The starting design is a nanobody that sits against a MurR/RpiR family transcriptional regulator from Mesorhizobium, using all three CDRs and part of its framework.

Target sequence: MANVELLAARPVSQRPMPARNGRPTPPPTLVAALASGPKLVAKHPALGDFLRSRWADAAFMTATGMAEATGLPTTTLIRLLAALGYPNFRSFRDTVRAQLRST

Starting nanobody: DVQLVESGGGLVQPGGSLRLSCAASGETLSNYNNGWFRQAPGKEREFIGAITLDDGDIFYAVSVKGRFTISRDNSKNTLYLQMNSLRPEDTAVYYCAAIQEVGRAGALQYYWGQGTLVTVSS

Computed backbone of the complex, before any changes:
Amino acid sequence: MANVELLAARPVSQRPMPARNGRPTPPPTLVAALASGPKLVAKHPALGDFLRSRWADAAFMTATGMAEATGLPTTTLIRLLAALGYPNFRSFRDTVRAQLRST
Amino acid sequence: DVQLVESGGGLVQPGGSLRLSCAASGETLSNYNNGWFRQAPGKEREFIGAITLDDGDIFYAVSVKGRFTISRDNSKNTLYLQMNSLRPEDTAVYYCAAIQEVGRAGALQYYWGQGTLVTVSS
Repeated sequence: MANVELLAARPVSQRPMPARNGRPTPPPTLVAALASGPKLVAKHPALGDFLRSRWADAAFMTATGMAEATGLPTTTLIRLLAALGYPNFRSFRDTVRAQLRST
Repeated sequence: DVQLVESGGGLVQPGGSLRLSCAASGETLSNYNNGWFRQAPGKEREFIGAITLDDGDIFYAVSVKGRFTISRDNSKNTLYLQMNSLRPEDTAVYYCAAIQEVGRAGALQYYWGQGTLVTVSS
């Protein structure tokens, strides 16, 4: 009950990008990558959290920005994305942007 | 910090058109990612489309692609949303956003306007 009244009255300057119809559908390739690499994700919990709940933010980020958000050196982020099936940051971000376009 | 004011909302019949404006002050819009979002009653705010800072890409949600067009006039520091072929499901409060990448936890800072109401109804 309380959340409805709070959300209806004001702009929210620090919230993540809102979902289409309340919750974005993640890219199918990301879902598959997270399912096939649970040990990799468990070793890097901030990256795992980002990929599960904040992946859409990557549409507006640089590789350096996502590295900062996940607590990783940029080179490590790029290597982990490649291990998840995204050869570079641009490939991951293009997938995110394409998913936002199709949902 | 950037301040954003949306305008141009109103009541329109299905199939009609509206152009929304988002006037920015304090900062230059072209130094930010710029986006349009909307929030229908009882729903979460949803993405409509954006112009990205890093690479200048323009992309739209599928629900509005082909009907809505984002443009920016840098001389007026103003973002626009041209909405054509409006449908009742486009009824929402429309928000523009300036989106800044920050180098700490959170990674993005959103600056929102107050919103402008668009009602599509016969």

Numbering runs sequentially along each chain, without an antibody scheme. The binder's N33, A50, T52, F59, I99 and L108 surround target F60, while its E101 hydrogen-bonds to target T62. The CDR2 aspartates pair with target R93 and R97, and the framework and the end of CDR3 meet the target's loop around M17. All structures and binding outcomes here come from computational prediction, not measurement. Each step is compared with the reference, the best design so far.

What does N33P+T52H, in CDR1 and CDR2, do to the starting design?

It is predicted to bind far worse. Both original residues lie against target F60, and N33 hydrogen-bonds to its backbone. Proline cannot donate that bond and histidine may crowd the site, but the variant has no reliable pose to confirm either idea.

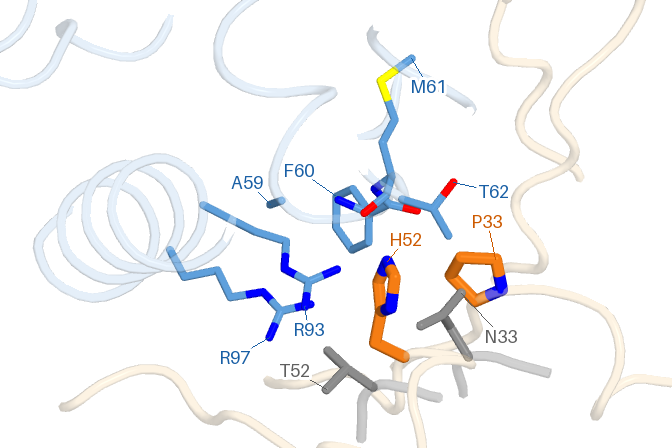
T52H+N33P is shown near target F60 and R97, with old side chains gray, new ones orange and target residues blue. The close-ups each come from a single predicted structure, whose polar contacts are dashed; a bond that most other predictions lack is treated as absent in the text.

How does N33S+D54E+D57I+E101M, spanning all three CDRs, fare?

This set is predicted to impair binding. It alters the binder's hydrogen-bonding partners for target F60 and T62, lengthens an acid paired with target R93 and removes one paired with target R97. The new pose is uncertain, and any of these could contribute.

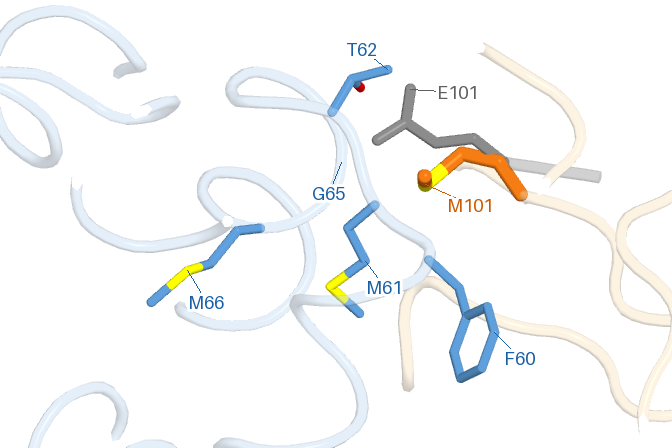
E101M is shown beside target M61, T62 and G65.

What follows from N33Y+F59D, in CDR1 and CDR2?

The pair is predicted to destabilize the complex greatly, leaving no clear pose. Tyrosine may be too large for the space beside target F60, while aspartate removes the ring that rests on target F60, R97, L100 and R101.

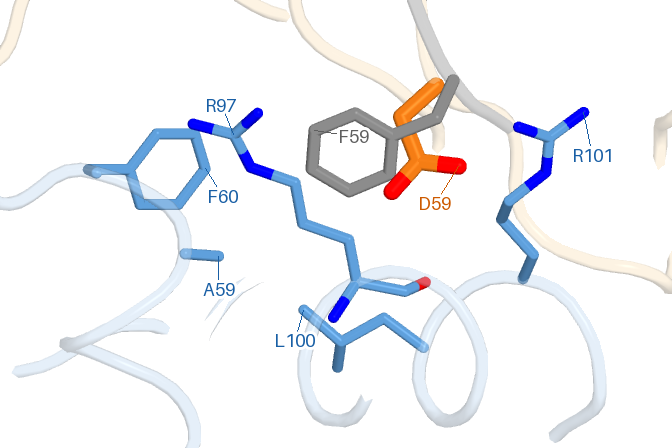
F59D is overlaid on the reference pose near target F60, R97, L100 and R101.

What about A50L+D54E+D57G+G103E, in CDR2 and CDR3?

Binding is predicted to be much worse. The mutations add bulk against target F60, alter the salt-bridge partners of target R93 and R97, and put an acid near target E68. Crowding and charge effects are plausible, though the variant cannot be placed reliably.

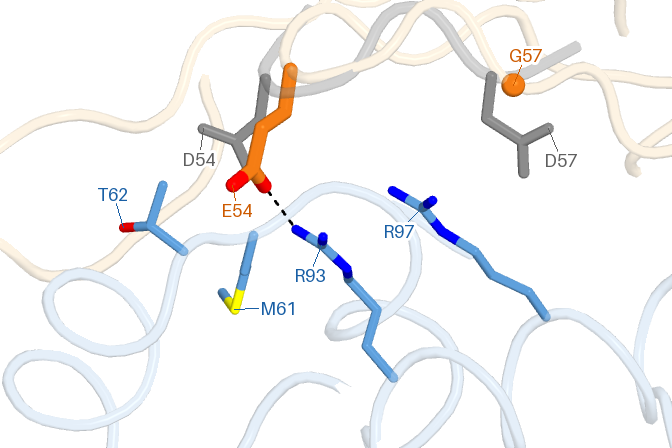
D54E+D57G appears with target T62, R93 and R97.

What happens with L108V alone, in CDR3?

It is predicted to improve binding greatly and becomes the reference. Leucine touches target D57, F60 and M61, whereas valine keeps only D57 and M61. The pose shifts: binder E101 gains a hydrogen bond to the backbone of target G65 and binder R45 meets target M17, while some packing on target S13 and S102 is lost. The shorter side chain may let CDR3 settle more comfortably.

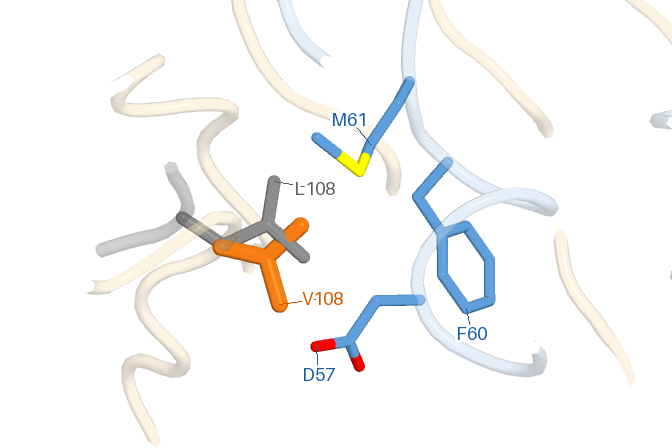
L108V is shown against target D57, F60 and M61.

With V108 carried forward, what does I99Y in CDR3 do?

The variant is predicted to bind far worse. Isoleucine rests on target F60, and tyrosine yields no dependable pose. Its larger ring probably does not fit among the binder residues already gathered there.

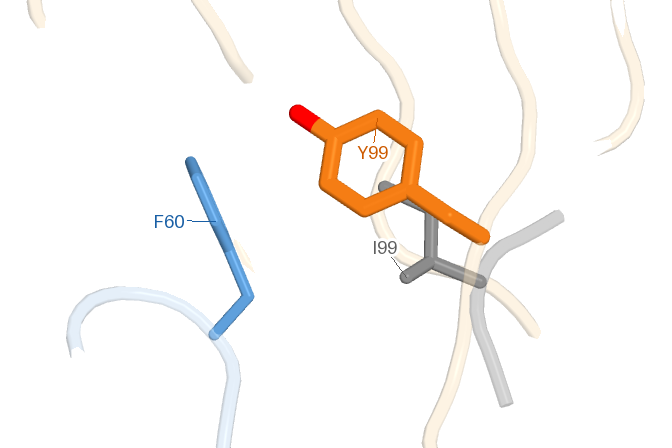
I99Y is shown next to target F60.

How does the complex respond to E101L in CDR3?

It is predicted to be strongly destabilized, with no settled pose. The glutamate lies along target M61, T62 and G65, hydrogen-bonding to the T62 side chain and the backbones of T62 and G65. Leucine cannot accept those bonds, which likely explains the loss.

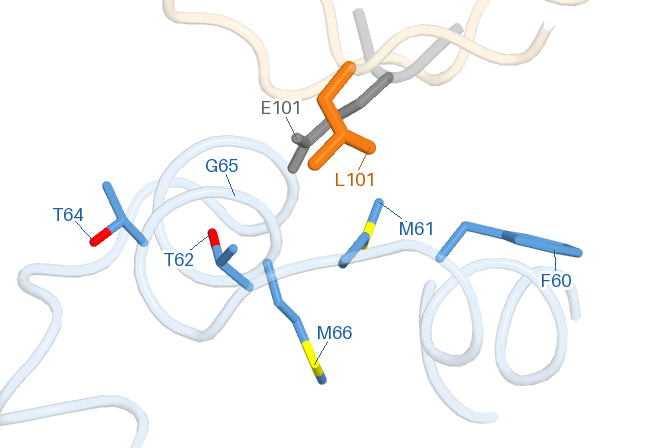
E101L appears beside target M61, T62 and G65.

Where does E27F+D57S+E101S+A105G, across the three CDRs, leave the design?

It is predicted to bind much worse, and its placement is unclear. Binder E27 has no lasting contact, but binder D57 pairs with target R97 and binder E101 bonds to target T62. Serine is probably too short for either role. Glycine may also loosen the backbone bond from binder position 105 to target R54.

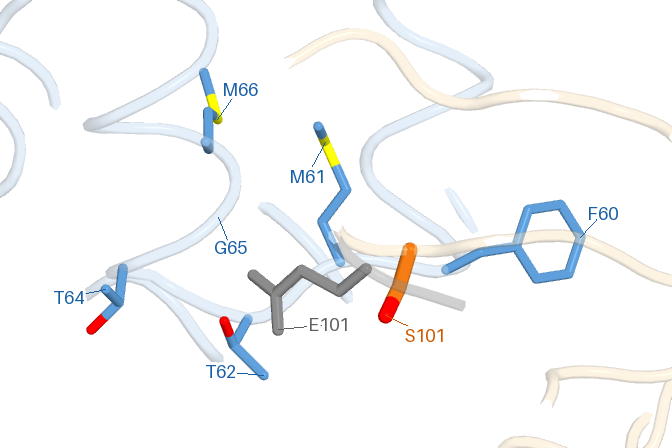
E101S is shown with target M61, T62 and G65.

What is the effect of Y110R, near the end of CDR3?

This mutation is predicted to impair binding severely. In the current reference, the tyrosine leans on target R20. Arginine would bring like charges together, a possible cause that remains unconfirmed without a reliable pose.

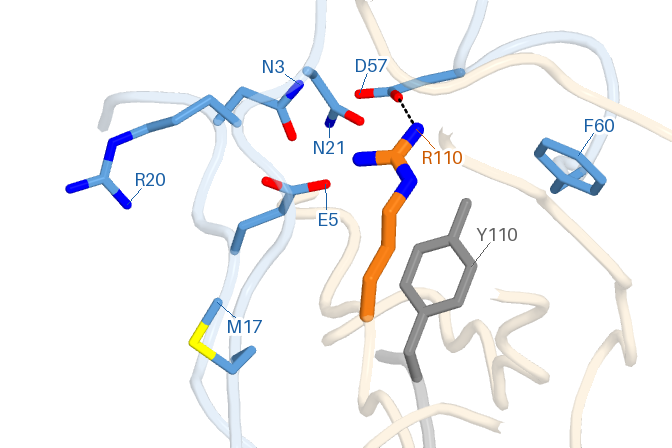
Y110R is shown among target M17, R20, D57 and F60.

How does G103N in CDR3 compare with the reference?

It is predicted to bind far worse. Glycine grazes target E68 and A69, and asparagine only E68. The pose shifts, and although binder Y110 gains a hydrogen bond to target D57, binder D54 leaves target T62, binder D57 loses target R97, and binder E101 loses its bond to target G65. The loop may need glycine's small size or backbone freedom.

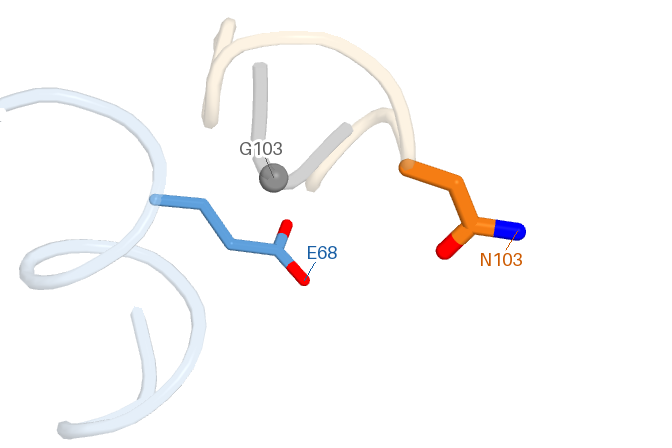
G103N is shown near target E68, with the old binder overlaid on the new pose.

What comes of D54E+A105R+A107G+V108P, in CDR2 and CDR3?

Together they are predicted to destabilize the complex greatly, and no trustworthy pose emerges. Proline may distort the binder's backbone beside target D57 and M61, while arginine may repel target R54. The mutations also affect residues touching target R93 and M61, so no single cause stands out.

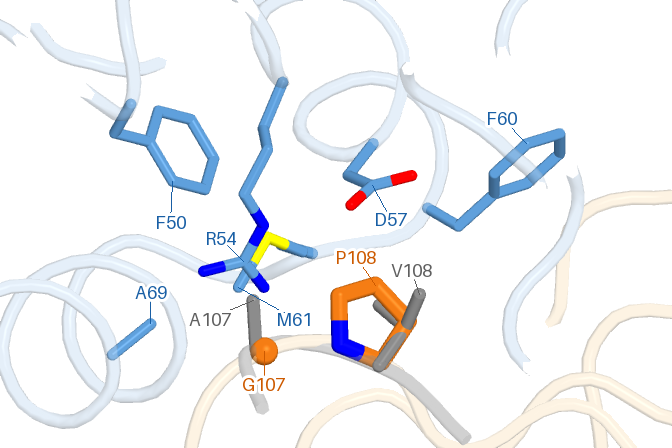
V108P+A107G appears with target R54, D57, F60 and M61.

How does F59L+G106I, in CDR2 and CDR3, turn out?

The pair is predicted to bind better and is carried forward. Phenylalanine touches target R97, L100 and R101, whereas leucine keeps only R97, and binder F47 now reaches target R101. Isoleucine preserves glycine's backbone bond to target R54. These contacts do not clearly explain the gain or show which mutation supplies it.

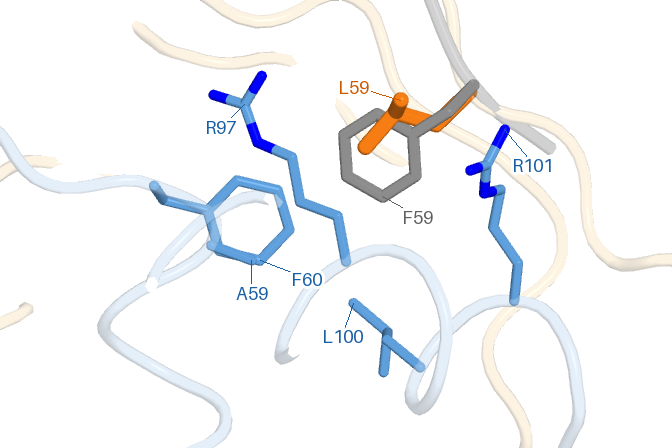
F59L is shown beside target R97, L100 and R101.

What does A105L in CDR3 do to this reference?

Predicted binding is essentially unchanged, so the reference stays. Alanine has no steady contact and leucine only brushes target R54, suggesting that this side chain has room but little to grip.

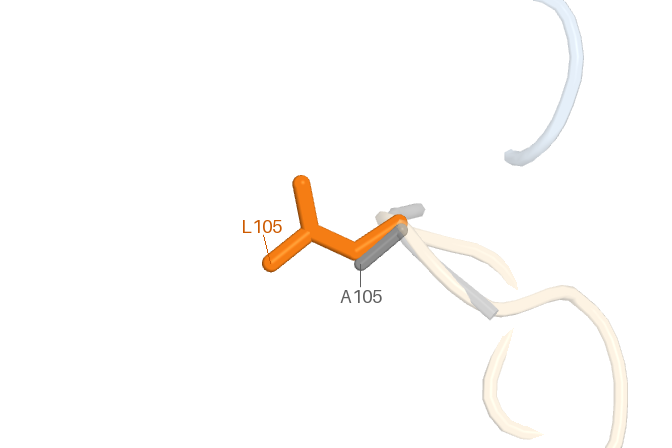
A105L is shown with no target residue close enough to draw.

What happens with E101N in CDR3?

It is predicted to impair binding greatly. Asparagine still touches target M61 but loses the hydrogen bonds to target T62 and the packing on T62 and G65. As the pose shifts, binder F47 and D54 part from target R101 and T62, respectively. Polarity alone seems insufficient without glutamate's reach or charge.

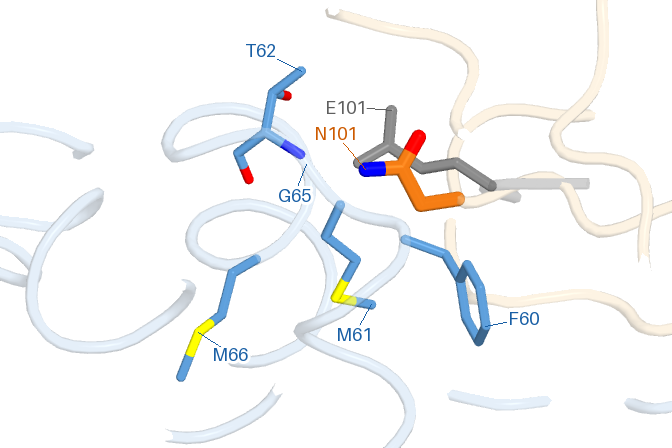
E101N appears near target M61, T62 and G65.

How does D55Y+L59R+I99V+Q109D, in CDR2 and CDR3, fare?

Far worse binding is predicted, with no well-defined pose. Losing binder D55 removes salt bridges to target R93 and R97, and L59R adds positive charge beside that same basic patch, a likely mismatch. I99V also trims a side chain resting on target F60, while binder Q109 only skims target R15 and P16.

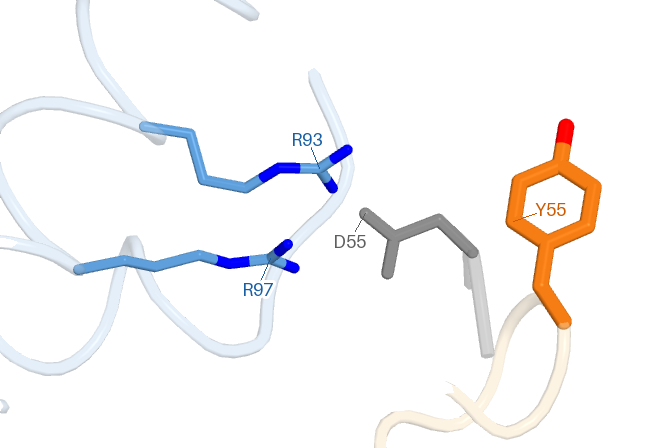
D55Y is overlaid on the reference pose beside target R93 and R97.

What does A107G in CDR3 do by itself?

The variant is predicted to bind about as well, and is not kept. Alanine's packing on target M61 gives way to light contacts with target R54, M61 and A69. In the shifted pose, binder A105 gains a backbone bond to target R54, which may compensate.

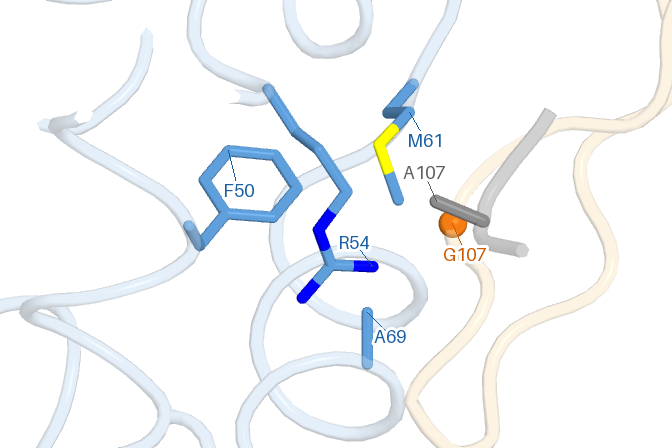
A107G is shown among target F50, R54, M61 and A69.

What results from A105L+I106G+A107G+Y110M, all in CDR3?

The combination is predicted to stabilize the complex and becomes the reference. Methionine rests on target M17, where tyrosine only grazes the target. Binder L105 stays free, G106 keeps the backbone bond to target R54, and G107 makes only light contacts. The pose shifts, bringing binder F37 onto target P18, binder T52 onto target F60, and the backbone of binder V108 into a hydrogen bond with target D57. Added flexibility and better packing may cooperate, but no mutation can be credited alone.

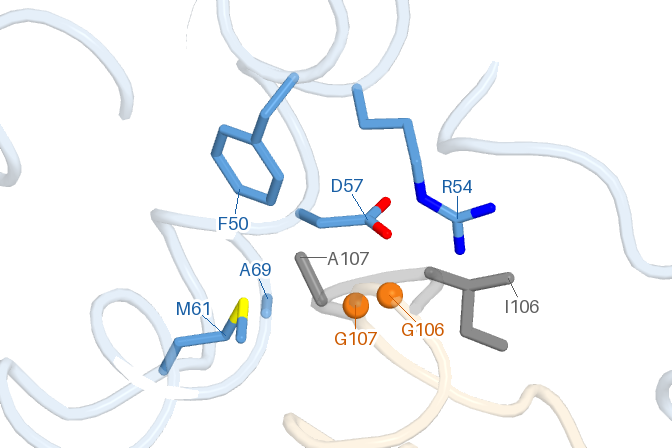
A107G+I106G appears with target R54, D57, M61 and A69.

How does N33L+E101Y, in CDR1 and CDR3, compare with this reference?

The pair is predicted to bind far worse and is not kept. Leucine cannot make the hydrogen bond that binder N33 forms with the backbone of target F60, and tyrosine puts a bulky, uncharged ring where binder E101 bonds to target T62 and lies along target M61 and G65. Either mutation could be responsible, and the variant's pose is too uncertain to tell.

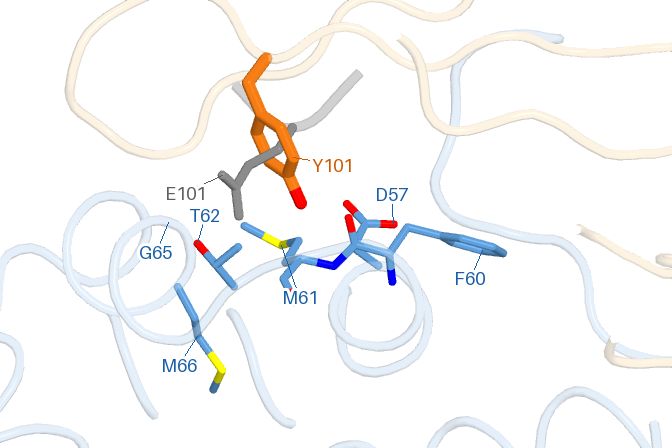
E101Y is overlaid on the reference pose near target M61, T62 and G65.

The standing reference is the best design overall and is predicted to bind far better than the start. It carries F59L+A105L+A107G+L108V+Y110M, with position 106 back to glycine.

Final nanobody: DVQLVESGGGLVQPGGSLRLSCAASGETLSNYNNGWFRQAPGKEREFIGAITLDDGDILYAVSVKGRFTISRDNSKNTLYLQMNSLRPEDTAVYYCAAIQEVGRLGGVQMYWGQGTLVTVSS

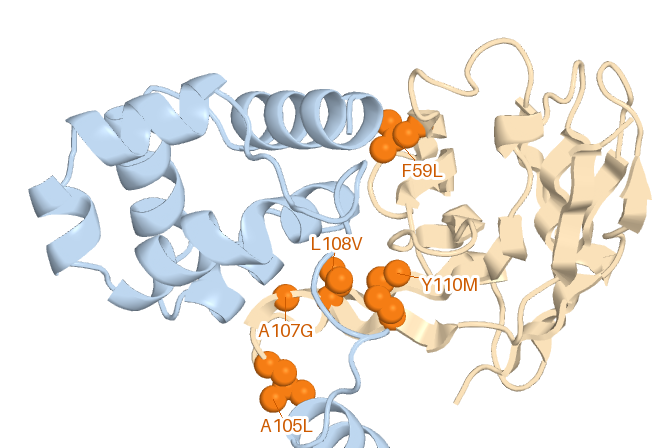
The whole final complex shows the target in pale blue, the binder in pale orange and side chains that differ from the start as orange spheres.

Against this target, the predictions favor a binder that encloses target F60 with modestly sized side chains, namely N33, A50, T52 and I99. They favor glutamate at binder position 101 for hydrogen bonds to target T62, where neither leucine nor asparagine substitutes. Aspartates at binder positions 54, 55 and 57 complement target R93 and R97, although these, like positions 33, 50 and 52, are only varied in combinations.

In CDR3, the clearest predicted gain comes from a compact valine at 108, beside target D57 and M61. Glycine is preferred to asparagine at 103, while 105 to 107 tolerate some variation, with the backbone bonding to target R54. Leucine at binder position 59 and methionine at 110 each belong to a favorable combination. The predictions argue against adding bulk around target F60, giving up the binder's E101 or its CDR2 acids, and placing positive charge near the target's arginines.